# A nanobody interface on a DUF1694 domain-containing protein

The target is a DUF1694 domain-containing protein from Eubacteriales, possibly a single domain of it, and the binder is a nanobody (VHH).

Target sequence: MSKSELEKALERGIYGAPELRREEIKKNLGCFRERVLKALTKKQILEPGTYKEILDAILDPRAKRLVITNDVQLSFAMDYINLAHKNKVEFTLVDGHDYSGDIGLVVVSDTAVDIENIFVTQGSS

Starting nanobody: DVQLVESGGGLVQPGGSLRLSCAASESIFRGNAMAWYRQGPGEQRELVAVIDKRGSTGYADSVKGRFTISRDNAKNMVYLLMSNLRPEDTAVYYCNRFSKDPWGQGTQVTVSS

The predicted pose of the binder on its target:
């Protein structure tokens, strides 16, 4: 079975709607959705304490970057940032006005991980 | 070749104060959050303080209330005012934008009697 024309188009990046792809990237703080291991909303970042799911995601061997919007005060994210630093996960602070939607933090891989549910259950893990 | 220069370290007695300075190239500094890190002997480099381009700050619990990060956007400078210093603050201190290469050489702070 030779590679299909669809597979070849996907490899070249020809097919799809570029505008929809750009909107997905903007909603994920500049990251490809398929590379996201876990995400928090801006509201969840502001809640007291830390989410275990994010700490676990930072410790995942596939994790390469922690990306956080500057729309929230950094004091709320310091535990995540420090853990990322200690585990050689690159921290990036992005300017929130360049992005859209409710996500304020993502832990991402440098390859596709295709995780179906990237959000934490609201109010508890 | 020199894009980050930390200075202001030294030997100080417990309870003393120091003010660290960081001169950053415009390409590193402009539009970026800046941070101070420290690395003690045999330890990993740890985040101490962060300041974003608008002046919002965050601190590690170990230094809250004792250290103050600030920035001068006109001069591309970042500062760390350290007060009530303790022996456990002994480390090489580095500034950087986001734990990215390259790093400066750092500035040594030694707190001992």
């Amino acid at each position: 079975m030779s590679k299909s024309e669809l597979e070849k188009a996907l490899e070249r990046g020809i097919y799809g709607a570029p505008e929809l792809r750009r909107e997905e990237i903007k909603k994920n703080l500049g990251c490809f959705r398929e590379r996201v291991l876990k995400a928090l909303t801006k509201k969840q970042i502001l809640e007291p304490g830390t989410y275990k799911e994010i700490l676990d995601a930072i410790l995942d061997p596939r994790a390469k970057r922690l990306v956080i919007t500057n729309d929230v005060q950094l004091s709320f994210a310091m535990d995540y940032i420090n853990l990322a630093h200690k585990n050689k996960v690159e921290f990036t602070l992005v300017d929130g006005h360049d992005y859209s939607g409710d996500i304020g933090l993502v832990v991402v891989s440098d390859t596709a991980v295709d995780i179906e549910n990237i959000f934490v259950t609201q109010g508890s893990s | 070749d020199v894009q980050l220069v930390e200075s202001g370290g030294g030997l100080v007695q417990p309870g003393g104060s120091l003010r660290l300075s960081c001169a950053a190239s415009e390409s590193i500094f402009r539009g970026n959050a800046m941070a101070w890190y420290r690395q003690g002997p045999g330890e990993q480099r740890e985040l101490v303080a962060v300041i974003d381009k608008r002046g919002s700050t965050g601190y590690a619990d170990s230094v809250k209330g004792r250290f103050t990060i600030s920035r001068d956007n006109a001069k591309n400078m970042v500062y760390l005012l350290m007060s009530n210093l303790r022996p456990e603050d002994t480390a090489v201190y580095y500034c950087n934008r986001f734990s990215k290469d390259p790093w400066g050489q750092g500035t040594q702070v030694t707190v001992s009697s």

The target site combines a helical face (Leu74, Ser75, Met78, Ile81, Asn82 and His85), a strand (Glu90, Phe91 and Leu93) and nearby loops (Asn70, Gln73 and Asp95). Numbering runs sequentially along each chain and follows no antibody scheme. All structures and binding effects described here are computed, and none is measured. Each design is built on, and compared with, the best one so far, called the current lead.

## CDR3 and the target strand

The first change is F98G, in the binder's CDR3, where Phe98 rests against target Phe91 and Leu93. The F98G variant is predicted to bind the target far better, and it becomes the current lead. Gly98 forms a backbone-to-backbone hydrogen bond with Phe91, while binder Leu47 gains contact with target Asn82 and binder Val50 with Phe91. Removing the ring likely lets the loop approach the strand closely enough for the main chains to pair.

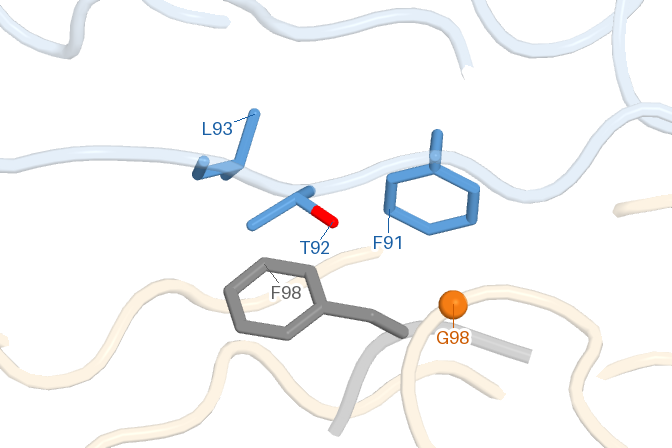
F98G is shown with target Phe91, Thr92 and Leu93, with the old side chain in gray, the new one in orange and target residues in blue. Each close-up shows one of several predicted models, with close polar atoms joined by dashes; the text goes by what most predictions agree on, which may be fewer bonds.

S99A changes the neighboring serine, which hydrogen-bonds to target His85. What happens to predicted binding is that it drops sharply. The model cannot place this variant with confidence. Loss of the hydroxyl may contribute, as may alanine's different backbone preferences.

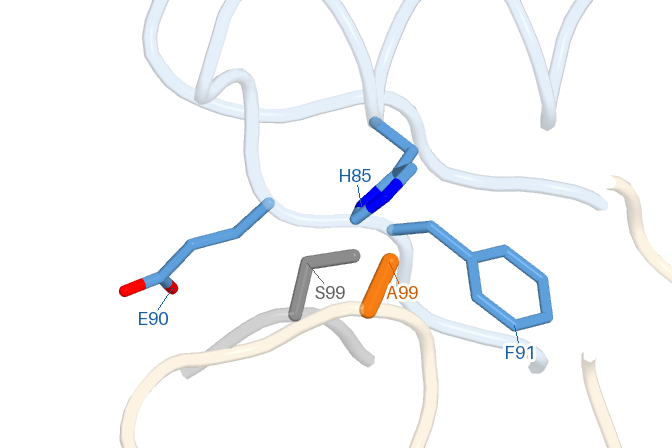
S99A is shown with target His85, Glu90 and Phe91.

## CDR2 and the hydrophobic patch

V50P and T57M are made together in CDR2. Val50 sits against target Leu74, Met78 and Phe91, while Thr57 only grazes Leu74 and Ser75. If the binder takes on both, its engagement with the target is expected to be severely impaired. No reliable complex emerges. Proline could distort the strand that carries position 50, but the two effects cannot be separated.

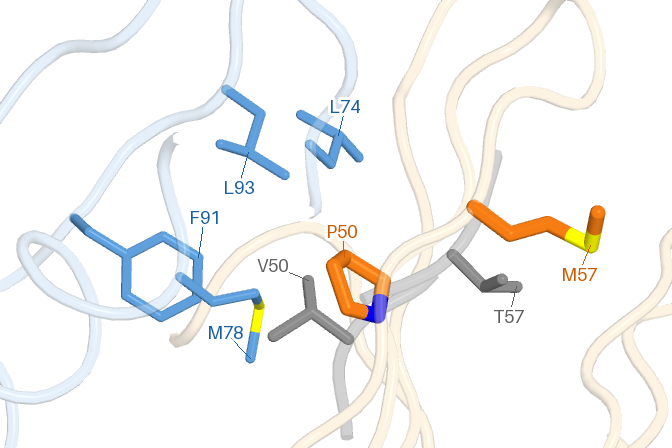
V50P and T57M are shown with target Leu74, Met78, Phe91 and Leu93.

V50F alone places an aromatic ring at the same three-residue patch. With V50F, predicted binding weakens greatly. The binding geometry becomes uncertain, plausibly because a space suited to valine cannot accommodate the ring.

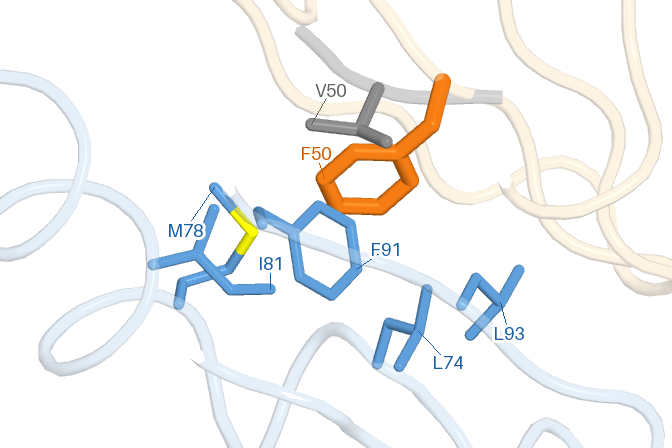
V50F is shown with target Leu74, Met78, Ile81, Phe91 and Leu93.

## The strand edge and the CDR2 flank

G98V adds a branched side chain where the binder's glycine bonds to the backbone of target Phe91. This variant is predicted to bind far worse. Val98 touches Phe91, but the backbone bond disappears, as do the contacts of binder Ala33 with target Leu93 and binder Val50 with Phe91. The side chain appears to act as a wedge between the proteins.

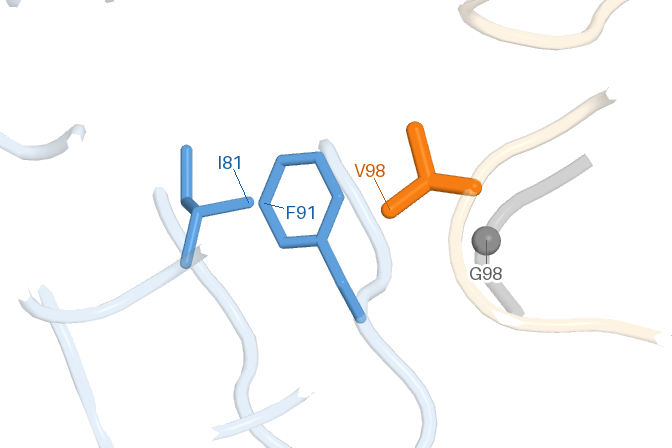
G98V is shown with target Ile81 and Phe91.

G58D alters a CDR2 glycine that lightly brushes target Leu74 and Met78. Binding is predicted to fall steeply, and the model finds no dependable arrangement. A carboxylate beside these nonpolar residues may be costly to bury, or there may be no room for it.

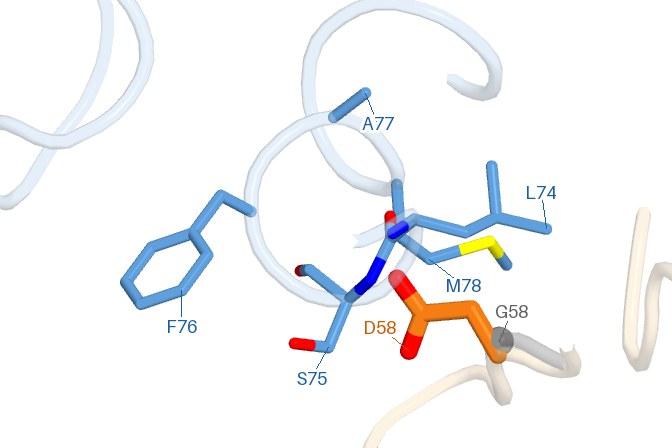
G58D, laid onto the earlier design's pose, is shown with target Leu74, Ser75, Phe76, Ala77 and Met78.

The next design combines D52Q with G58F. Binder Asp52 makes only marginal contact with target Asn70, Leu74 and Leu93, and Gly58 with Leu74 and Met78. With this pair, engagement is expected to be much impaired. The complex is again poorly defined. Crowding at position 58 would fit both this result and G58D, although D52Q may contribute.

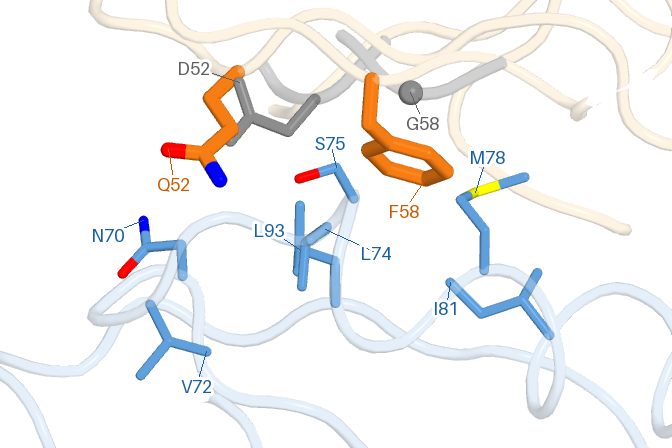
D52Q and G58F are shown with target Asn70, Leu74, Met78 and Leu93 among the surrounding residues.

## Position 98 and target Phe91

G98T introduces a small polar side chain at the glycine paired with Phe91. With G98T, modelled binding weakens markedly. Thr98 touches Phe91 and hydrogen-bonds to its backbone, but the main-chain pairing is gone. Binder Leu47 also loses target Asn82, and binder Val50 loses Met78, suggesting that the extra bulk shifts the wider interface.

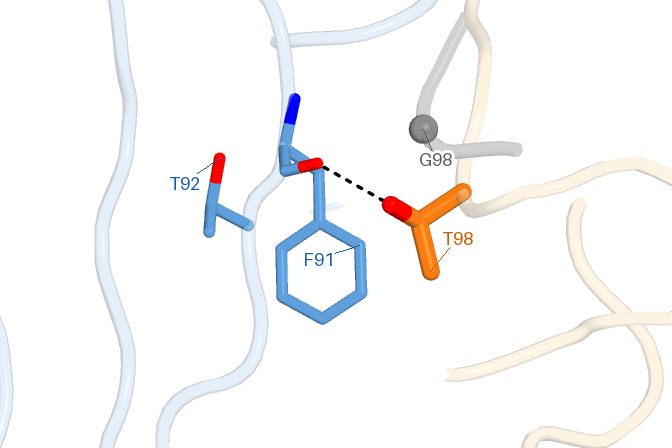
G98T is shown with target Phe91 and Thr92.

G98L replaces the same backbone-bonded glycine with a longer hydrophobic residue. The G98L variant is expected to bind far worse. It yields no trustworthy placement, consistent with too little room beside the strand.

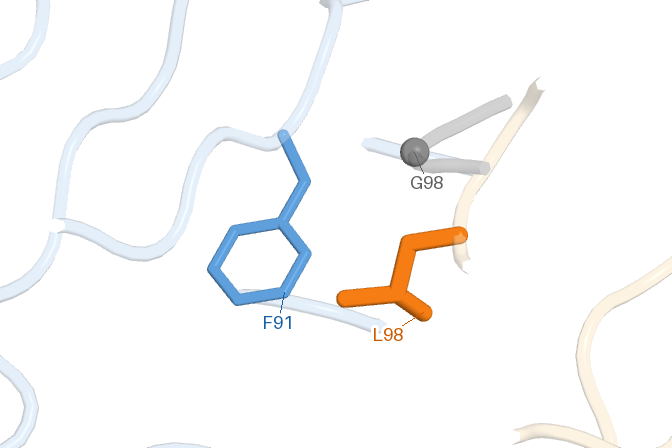
G98L is shown with target Phe91.

G98A adds just a methyl group at this contact with Phe91. Predicted binding goes down by a large margin. Ala98 merely skims target Glu90 and Phe91 and lacks the backbone bond. Since every side chain tried here fares much worse than glycine, the pairing probably needs either a very close approach or a backbone shape that glycine adopts most easily.

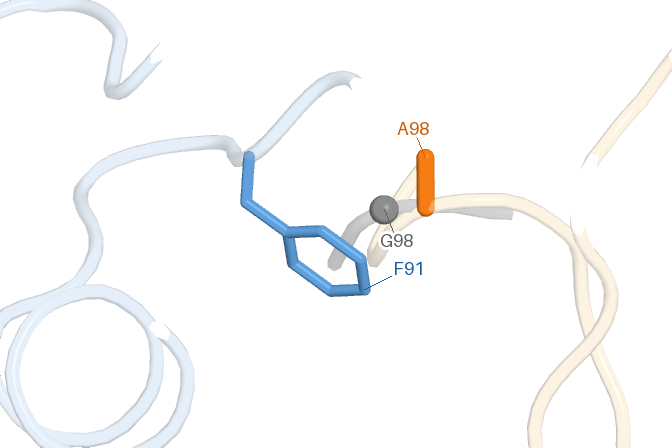
G98A is shown with target Phe91.

## CDR1, CDR2 and the surrounding surface

R54I and T57S are introduced together. Binder Arg54 hydrogen-bonds to target Asn70, and Thr57 lies at the edge of Leu74 and Ser75. If the binder takes on these changes, its engagement is predicted to be impaired. Ile54 makes no consistent target contact, while Ser57 keeps the same light touch as threonine. The lost hydrogen bond is a possible cause, but neither change is isolated.

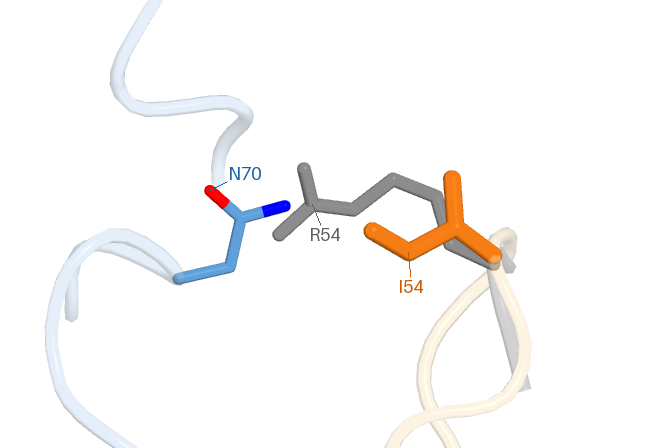
R54I is shown with target Asn70.

A35L in CDR1 accompanies V50T in CDR2. Ala35 just reaches target Phe91, and Val50 contacts Leu74, Met78 and Phe91. With both changes, computed binding weakens severely, and the complex cannot be modelled confidently. Leucine may crowd Phe91, and threonine brings a hydroxyl to a nonpolar patch. Either or both could be responsible.

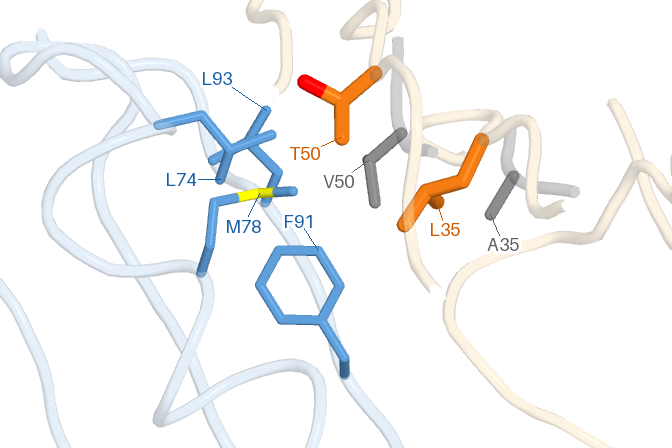
V50T and A35L are shown with target Leu74, Met78, Phe91 and Leu93.

S56D changes a CDR2 serine that makes slight contact with target Leu74. The S56D variant is predicted to bind better and becomes the current lead, with Gly98 retained. Asp56 hydrogen-bonds to the backbone of Leu74, and binder Ser99 gains contact with target Phe91. The carboxylate likely reaches a backbone amide that serine does not engage.

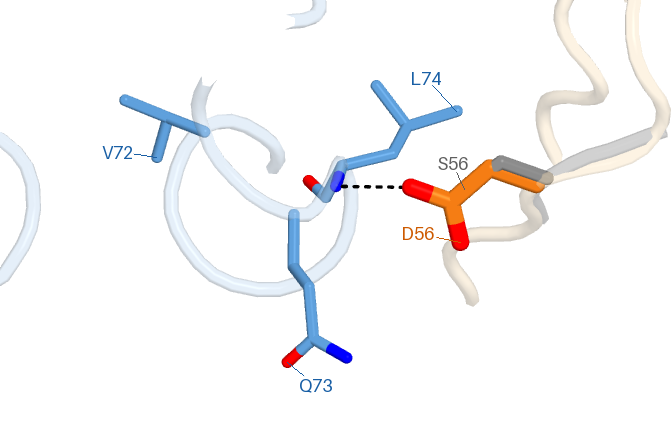
S56D is shown with target Val72, Gln73 and Leu74.

## CDR3 beside target Glu90

K100S shortens binder Lys100, which lies against target Glu90 in the current lead. What happens to predicted binding is that it goes down. Ser100 is only just in contact with Glu90, and the backbone bond between Gly98 and Phe91 is lost. The change may therefore act by altering how the loop sits.

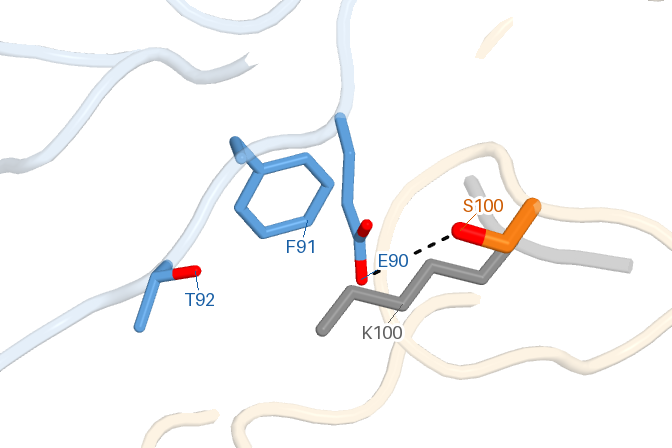
K100S is shown with target Glu90, Phe91 and Thr92.

S99G and K100G together remove two side chains: Ser99, which bonds to target His85 and touches Phe91, and Lys100, which rests on Glu90. If the binder takes on both, its engagement is expected to be enhanced, and this design becomes the current lead. Each glycine only grazes Glu90, and the Gly98 backbone bond remains.

The contacts do not explain the gain, and neither change can be credited alone. The result does indicate that, in the model, the His85 hydrogen bond and the lysine are dispensable in this combination. Taken with S99A and K100S, it suggests that loop conformation matters here, and a run of glycines may let CDR3 settle against the strand.

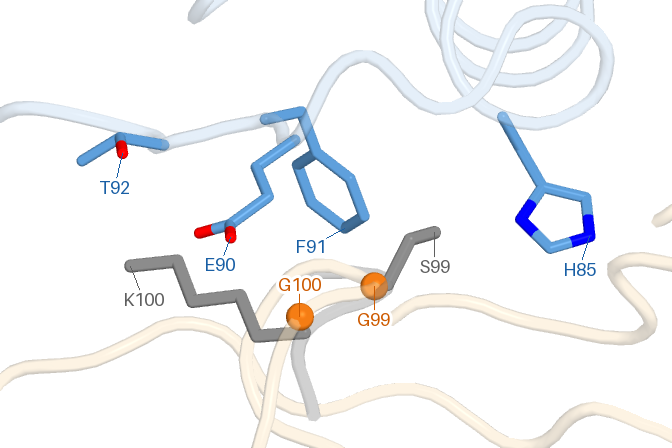
S99G and K100G are shown with target His85, Glu90, Phe91 and Thr92.

## CDR2 at the patch and the Asn70 loop

V50M puts a longer, flexible side chain in place of the valine that contacts target Leu74, Met78 and Phe91. With V50M, predicted binding weakens greatly. Met50 keeps all three partners and adds Ile81, so wider contact does not ensure a better design. As with phenylalanine, the added volume probably overfills the space.

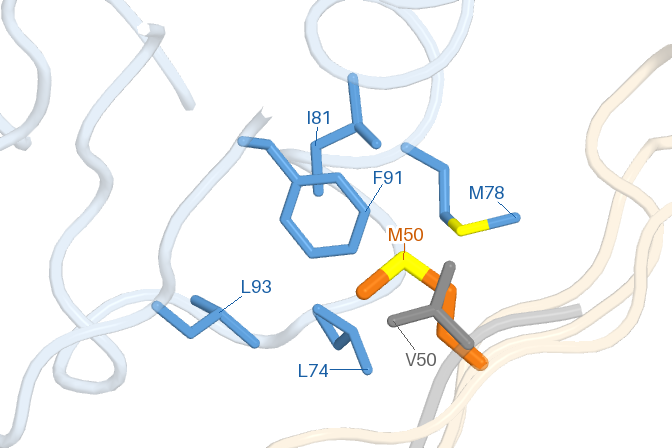
V50M is shown with target Leu74, Met78, Ile81, Phe91 and Leu93.

R54K keeps the positive charge of Arg54, which lies against target Asn70 and hydrogen-bonds to its backbone. The R54K variant is predicted to bind about equally, and the current lead keeps arginine. Lys54 hardly contacts Asn70, so that hydrogen bond appears to contribute little. The poorer result for R54I with T57S may instead reflect lost charge, isoleucine's shape or the change at position 57.

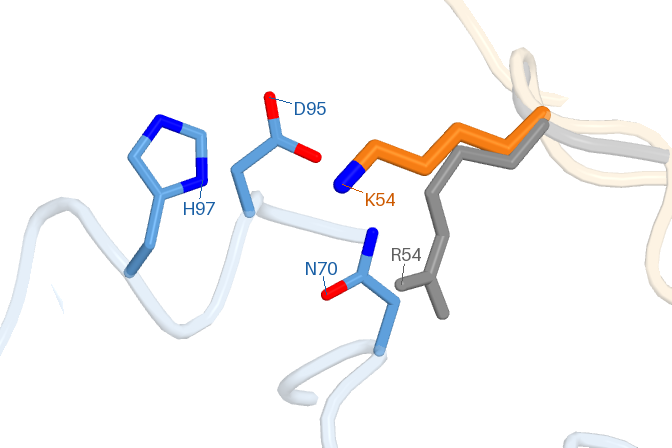
R54K is shown with target Asn70, Asp95 and His97.

## The resulting interface

The best design carries S56D, F98G, S99G and K100G. It is predicted to bind far better than the starting nanobody, with a confidently modelled interface.

Its sequence is: DVQLVESGGGLVQPGGSLRLSCAASESIFRGNAMAWYRQGPGEQRELVAVIDKRGDTGYADSVKGRFTISRDNAKNMVYLLMSNLRPEDTAVYYCNRGGGDPWGQGTQVTVSS

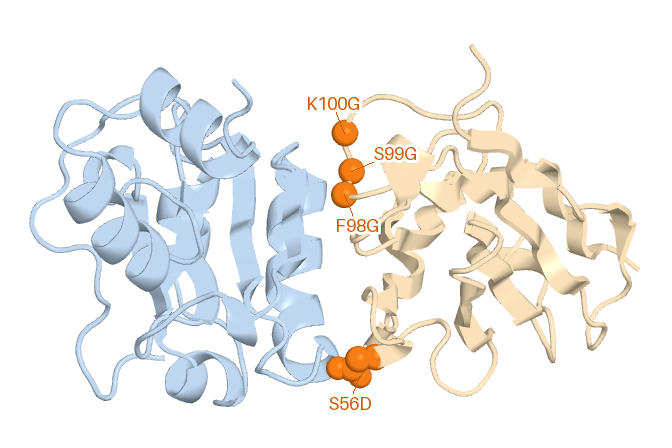
The whole final complex is shown with the target in pale blue, the binder in pale orange and the side chains that differ from the start as orange spheres.

## What the target favors

The predictions favor close main-chain contact with the target strand, with glycine at binder position 98 bonding to Phe91. They also favor glycines at 99 and 100 as a pair, whereas alanine at 99 or serine at 100 alone does worse.

On the hydrophobic patch of target Leu74, Met78 and Phe91, the preferred residue is a compact, nonpolar valine at binder position 50, with glycine retained at 58. At the rim, aspartate at 56 suits the Leu74 backbone, and either arginine or lysine serves at 54.

Several other modelled contacts support the interface but are never varied. Binder Leu47 covers target Met78, Ile81 and Asn82, binder Tyr37 and Arg45 engage His85, binder Ala33 meets Leu93, and binder Lys53 forms a salt bridge with Asp95.

The predictions argue most strongly against added bulk: any of the tested side chains at 98, phenylalanine or methionine at 50, and aspartate, or possibly any side chain, at 58.